# Side-chain chemistry at a minibinder interface with a DUF4939 protein

## The target and its site

The target was a DUF4939 domain-containing protein from the wheat leaf rust fungus *Puccinia triticina*, possibly represented here by a single domain.

Target sequence: MVAPAVVPIVPGQPQNAPQVPDDAMAKGPKIVLPDKYDGTRGPKAEVYVTQIGLYVLSNPQMFPDDRSNIIFSISYLTGQASKWAQPFTTKLFAGQPVLYLKFATAFQMMYYDTKRKSRAEKAL

The site was largely helical, and the starting design was a 94-residue minibinder.

Starting sequence: NKEIKKIKRRIALVMLIFYLMADAGSFSDDEKELLIELLEKEIKEFKKSPDSKKGQKFLKIAQEFFEAFEDNLENGGSDDKLEKIFKKFIEIFQ

The two are predicted to dock like this:
């Protein structure tokens, strides 16, 4: 029996030396940092919430409380969305209690396509 | 119990994220499956140390959500059912 030793047959693979960027292209578990969100209503707002949620859930050591989750979320807001978030920023600096549930639902009401969601709530 | 509190918070986060995204259609099937796996994992961890009547009530709601979430993914189940369960969760989590 001849063991078919899988020799690394990569004679034309000169991928040595280049220090490839260690961004989202890494091969292990793919935890992509969120894209910045500027306040454009609709699908981009939903993508933003998804990206925040997946990152926070994948890095529980970095997000021990709602405060840290909200700070992270706000740091990815720009433009009009950053201004919209200012009341939450004020509460954070004042040391007042903040809940991620309240932040996330307020964001949804402001930036999601609310007509579909509002109709479902009224049907209750 | 700091560890139990962290587990409950993570379960709550998964439920909240799914609630915010499920009716918008913004999740891929792979992302939904990841959330289901995370929720199942955290529920199993919480079962190891349920410590109170509120803990048992929270566990029941999380299990109901998990089952409805799986049904939604596999059969296109009703978003209304998930919203009702999530409202129960809000009532106990305040």
């Amino acid at each position: 029996m001849v063991a078919p030793a899988v020799v690394p047959i990569v004679p034309g693979q000169p991928q040595n030396a280049p220090q490839v960027p260690d961004d989202a292209m890494a091969k292990g578990p793919k935890i992509v940092l969120p894209d910045k969100y500027d306040g454009t209503r609709g699908p981009k707002a939903e993508v933003y919430v998804t990206q925040i949620g997946l990152y926070v859930l994948s890095n529980p050591q970095m997000f021990p409380d709602d405060r840290s989750n909200i700070i992270f979320s706000i740091s990815y807001l720009t433009g009009q969305a950053s201004k919209w978030a200012q009341p939450f920023t004020t509460k954070l600096f004042a040391g007042q209690p903040v809940l991620y549930l309240k932040f996330a639902t307020a964001f949804q009401m402001m930036y999601y396509d609310t007509k579909r969601k509002s109709r479902a709530e009224k049907a209750l | 119990n700091k560890e139990i509190k962290k587990i409950k918070r993570r379960i709550a986060l998964v439920m909240l994220i799914f609630y915010l995204m499920a009716d918008a259609g913004s999740f891929s099937d792979d992302e939904k499956e990841l959330l289901i796996e995370l929720l199942e994992k955290e529920i199993k961890e919480f079962k190891k140390s349920p410590d109170s009547k509120k803990g048992q009530k929270f566990l029941k709601i999380a299990q109901e959500f998990f089952e409805a979430f799986e049904d939604n993914l596999e059969n296109g189940g009703s978003d209304d059912k998930l919203e009702k369960i999530f409202k129960k969760f809000i009532e106990i989590f305040q």

On the target, one helix presented Glu46, Val49, Thr50, Gly53, Leu54 and Leu57, and another Tyr100, Leu101 and Gln108, with the acidic Asp65 and Asp66 at one end of the site. The binder engaged this surface mainly through helix 1, supported by helices 2 and 4. All structures and changes in binding were computed, and none was confirmed by measurement. Each variant was built on, and compared with, the best design at that point, called the parent.

## Helix 1 and its flanking helices

The variant combining Val14→Trp, Leu20→Asn and Ala24→Asp was predicted to bind far less strongly than the parent, and no reliable binding mode emerged. In the parent, these binder positions lay against target Leu57, Val49 and Gln108, and Glu46, respectively. Crowding by tryptophan, lost nonpolar packing at position 20 and repulsion between aspartate and Glu46 were all plausible, but could not be separated.

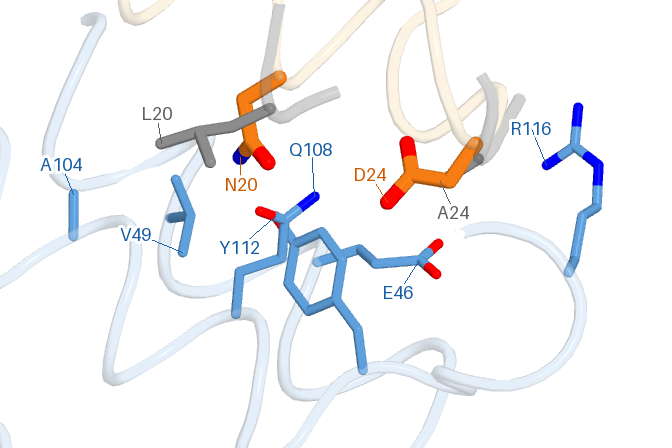
Leu20→Asn and Ala24→Asp laid onto the parent's pose near Glu46, Val49 and Gln108, with old side chains gray, new ones orange and target residues blue. Here and below, any dashes link polar atoms that lie close in one sampled model; only those that persist from model to model count as bonds in the text.

After Leu13→Tyr, the modelled interface was plausibly less stable. The binder's leucine had lain between target Leu57 and Tyr100, whereas the tyrosine variant could not be placed with confidence. The ring's shape, or its hydroxyl's need for a hydrogen-bond partner, may have suited this space poorly.

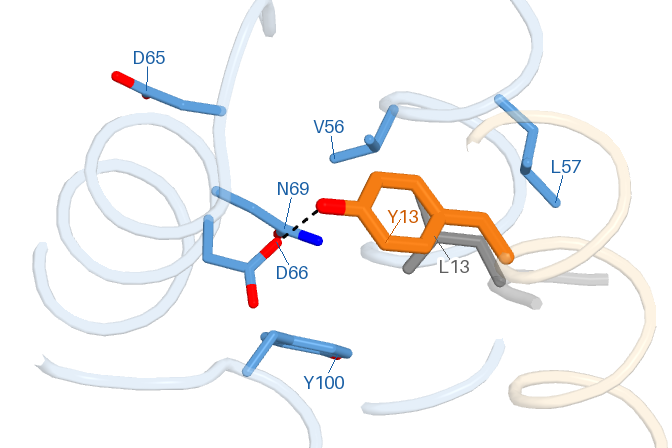
Leu13→Tyr near target Val56, Leu57, Asp66 and Tyr100.

Predicted binding under Ile17→Ala, Ala24→Val and Glu83→Asp was severely impaired, leaving the complex ill-defined. Binder Ile17 had covered target Gly53, which has no side chain, so alanine may have left a gap. Valine added bulk beside target Glu46, while position 83 had no persistent contact to lose. No single replacement could be blamed.

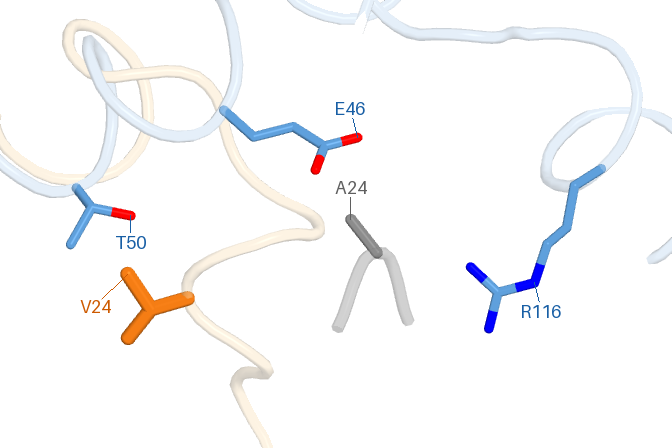
Ala24→Val laid onto the parent's pose near target Glu46, Thr50 and Arg116.

With Tyr19→Leu, Leu35→Asn and Ile90→Val, the computed interaction was greatly undermined, and no dependable pose remained. Binder Tyr19 and Ile90 had only grazed target Gln108 and Leu101, but Leu35 had rested on Leu54. A polar amide in that leucine pairing was a reasonable suspect, although its effect was not isolated.

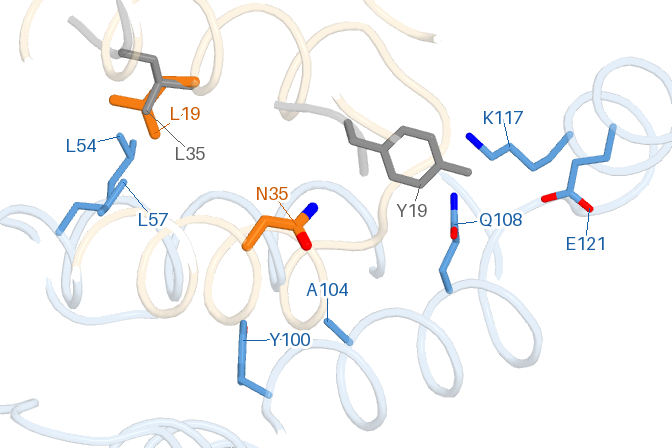
Tyr19→Leu and Leu35→Asn laid onto the parent's pose near target Leu54, Leu57 and Gln108.

If tested, the variant with Arg10→Asn and Leu35→Ala would be expected to fall far behind the parent. Its position on the target was unresolved. Both replacements shortened binder side chains, Arg10 having brushed target Leu57 and Pro60 and Leu35 having covered Leu54, so either could have left nonpolar surface exposed.

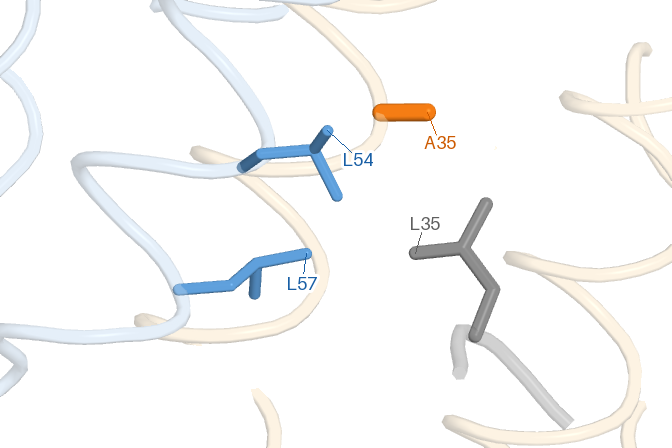
Leu35→Ala laid onto the parent's pose near target Leu54 and Leu57.

The Glu83→Arg variant was predicted to bind much more weakly than the parent and gave no trustworthy pose. This helix 4 glutamate had made no lasting contact with the target, so the contacts did not explain the result. Reversing its charge may have acted at longer range or on the binder's own fold.

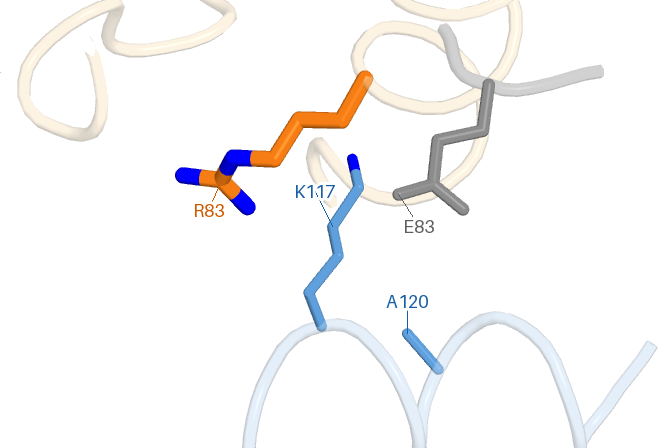
Glu83→Arg laid onto the parent's pose near target Lys117 and Ala120.

Following Leu13→Arg, Leu20→Glu and Asp23→Val, the modelled interface was probably far less stable, with no well-defined arrangement. Charges replaced binder leucines that had met target Leu57 and Tyr100, and Val49 and Gln108. Burying charge is costly and may have contributed, as may the change to Asp23, which had rested against target Arg116.

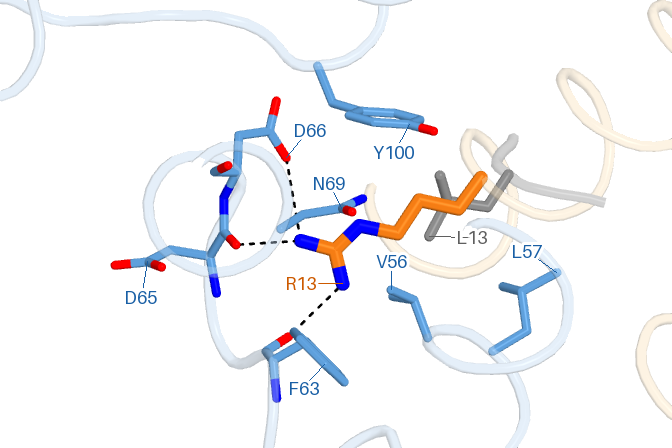
Leu13→Arg near target Leu57, Asp65, Asp66 and Tyr100.

Under Leu16→Val, predicted binding was essentially preserved. Valine met target Tyr100 and Leu101 just as the binder's leucine had, suggesting that this patch accepted a shorter hydrocarbon side chain. With no clear gain, the replacement was not kept.

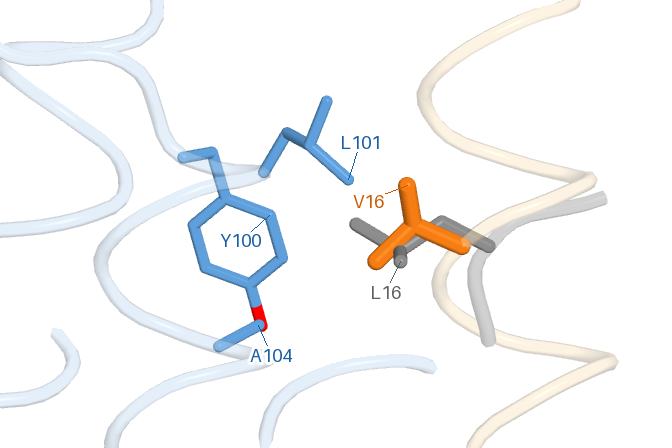
Leu16→Val near target Tyr100, Leu101 and Ala104.

Leu13→Ile together with Leu35→Glu was predicted to undermine the interaction severely, and the binder found no convincing placement. Isoleucine kept nonpolar character by target Leu57 and Tyr100 but branched closer to the backbone, while glutamate brought charge to the contact with Leu54. Either could have been responsible. The starting design therefore remained the parent.

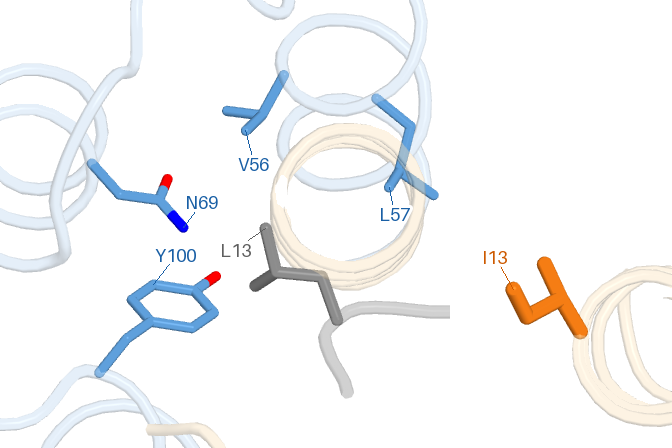
Leu13→Ile laid onto the parent's pose near target Val56, Leu57 and Tyr100.

## The surface around Gly53, Leu54 and Leu57

In a test, Ile17→Thr would be expected to come out far ahead of the parent. Threonine still lay on target Gly53, but the surroundings changed: binder Ala22 took over from Ala24 against Glu46, Phe27 reached Leu54, and Asp79 reached Arg119. Threonine keeps isoleucine's branching in a smaller volume and may have let the helices settle together more comfortably. No hydrogen bond from it to the target appeared. This variant became the parent.

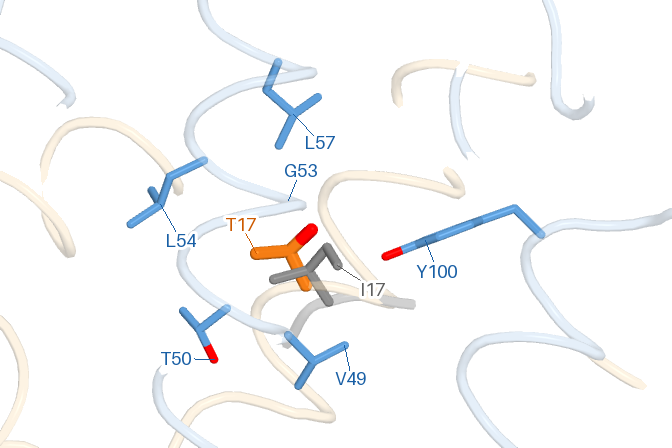
Ile17→Thr near target Thr50, Gly53, Leu54 and Leu57.

The variant carrying Asp23→Ala, Leu34→Tyr and Ile36→Tyr was predicted to bind more strongly than the parent, in a shifted pose. Binder Asp23 had by then only skimmed target Glu46, a like charge, whereas alanine packed against Tyr112. On helix 2, Leu34 had touched target Pro29 and Ile31; tyrosine kept Pro29, exchanged Ile31 for Leu54 and hydrogen-bonded to Ser58, a good use of a ring with a polar tip. Position 36 made no sustained contact before or after.

In the new pose, binder Thr17 reached target Leu57 and Met21 reached Leu54, while Ala22 lost Glu46 and Phe27 lost Thr50 and Leu54. The gain could not be assigned to one replacement, and all three were carried forward.

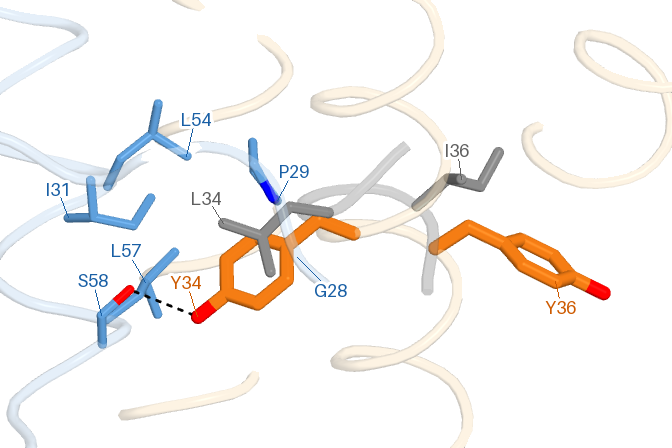
Leu34→Tyr and Ile36→Tyr with target Pro29, Ile31, Leu54 and Ser58.

After Val14→Ile, the computed interface was plausibly as stable as before. Both binder side chains rested on target Leu57, and Ala24 gained a contact with Tyr112. The extra carbon was apparently accommodated without benefit, so valine stayed.

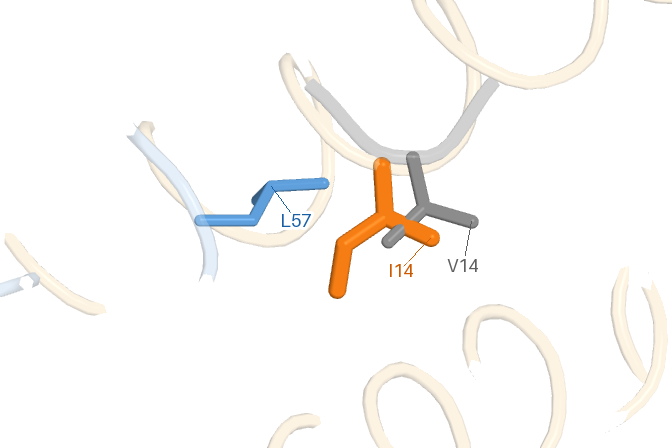
Val14→Ile beside target Leu57.

## Along helix 1, from Pro60 to Leu101

Predicted binding under Lys6→Phe and Leu13→Trp was improved. Binder Lys6 had lacked a stable partner, whereas phenylalanine lay on target Pro60 and Pro64, whose rings offer good surfaces for aromatic packing. Tryptophan kept the leucine's contact with Tyr100, gave up Leu57 and extended to Val56, Asp65, Asp66 and Asn69. Binder Arg10 now packed against Leu57, and Arg9 moved its hydrogen bonding from the backbone of Phe63 and Asp65 to that of Pro64.

The broad indole may have filled space that leucine left open, but tyrosine's poorer result in an earlier parent argued against aromatic bulk being sufficient. Neither replacement was examined alone, and both passed into the new parent.

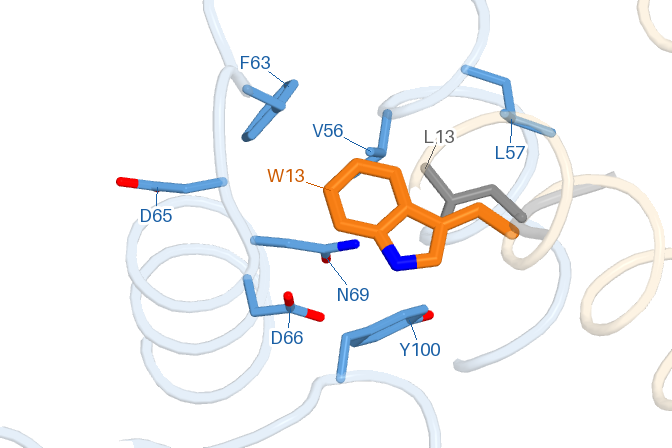
Leu13→Trp near target Val56, Asp65, Asp66, Asn69 and Tyr100.

Owing to Leu16→Arg, the modelled interaction was heavily undermined. The binder's leucine had packed on target Tyr100, Leu101 and Ala104. Arginine lost Tyr100 and reached outward to hydrogen-bond with Thr105 and Gln108. Binder Leu20 also traded its backbone hydrogen bond to Tyr112 for packing, Ala23 lost Tyr112, and Tyr34 lost Leu54. Given that valine was tolerated, this position seemed to need compact nonpolar packing, for which new hydrogen bonds did not compensate.

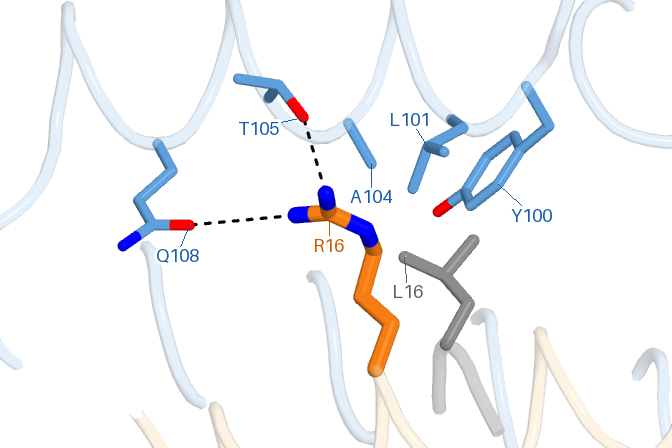
Leu16→Arg near target Tyr100, Leu101, Thr105 and Gln108.

Were Arg10→Ile tested, it would be expected to trail the parent by a wide margin. The binder's arginine had lain along target Leu57 and Pro60 and hydrogen-bonded to the Leu57 backbone; with isoleucine, no credible pose was found. Both length and a hydrogen-bond donor probably mattered, consistent with the poor showing of the earlier variant containing the shorter asparagine.

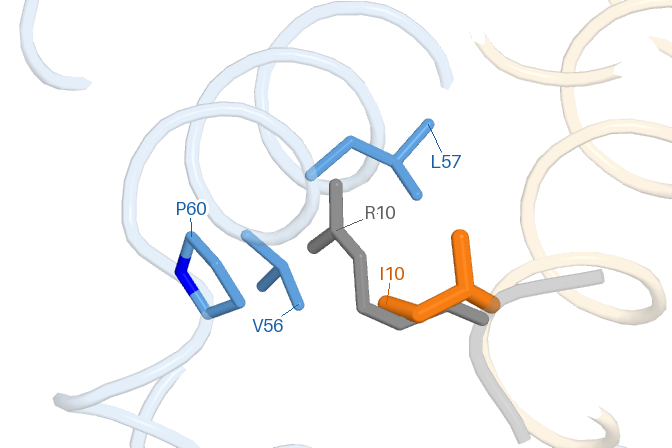
Arg10→Ile near target Val56, Leu57 and Pro60.

The variant with Thr17→Ser and Phe86→Met was predicted to bind less strongly than the parent. Serine, lacking threonine's methyl group, scarcely reached target Gly53 and Leu57. Methionine only brushed Leu101 and Thr105, where the binder's phenylalanine had packed on Leu101. New contacts of binder Tyr34, Ile90 and Phe93 with target Gly28, Lys102 and Leu99, respectively, evidently did not offset the looser packing, and the parent was retained.

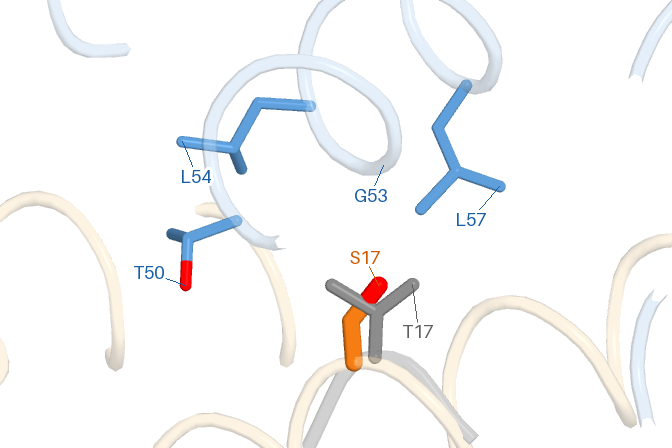
Thr17→Ser near target Thr50, Gly53, Leu54 and Leu57.

## The interface as a whole

The best design differed from the start by Lys6→Phe, Leu13→Trp, Ile17→Thr, Asp23→Ala, Leu34→Tyr and Ile36→Tyr. It was predicted to bind far better, through a confidently modelled interface.

Final sequence: NKEIKFIKRRIAWVMLTFYLMAAAGSFSDDEKEYLYELLEKEIKEFKKSPDSKKGQKFLKIAQEFFEAFEDNLENGGSDDKLEKIFKKFIEIFQ

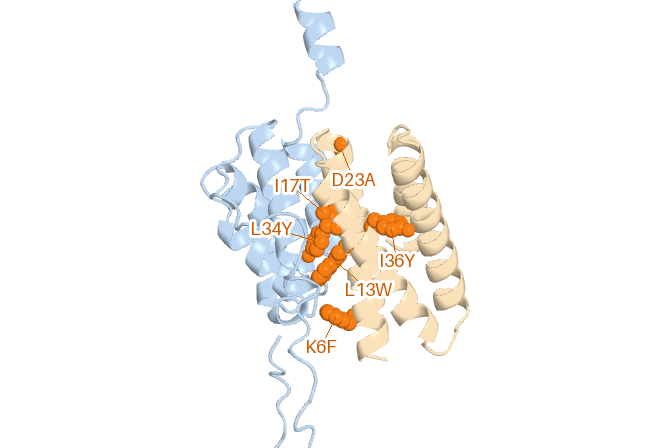
The final complex, with the target pale blue, the binder pale orange and side chains that differ from the start as orange spheres.

The predictions favored a largely nonpolar face on binder helix 1, with a small branched residue over target Gly53. Threonine at position 17 gave the clearest single gain, while alanine and serine appeared only in poorer, combined variants. Leucine or valine suited position 16 against target Tyr100 and Leu101, and valine or isoleucine suited position 14 against Leu57. Binder Leu20, Met21, Leu35, Leu38 and Phe86 supplied further nonpolar packing.

Toward the edges, the models favored Phe6 with Trp13 at the target's prolines and the Val56 and Tyr100 region, and Tyr34 near Ser58 with Ala23 against Tyr112, although these arrived in groups. Long, basic side chains served well at binder positions 9 and 10, with Arg9 forming a salt bridge to target Asp66 and Arg10 bonding to the Leu57 backbone.

The predictions argued against arginine at binder positions 16 and 83, isoleucine at 10 and tyrosine at 13. With less certainty, since other replacements accompanied them, they also disfavored polar or charged residues at 20 and 35, charge at 13, and shortening Leu35 to alanine.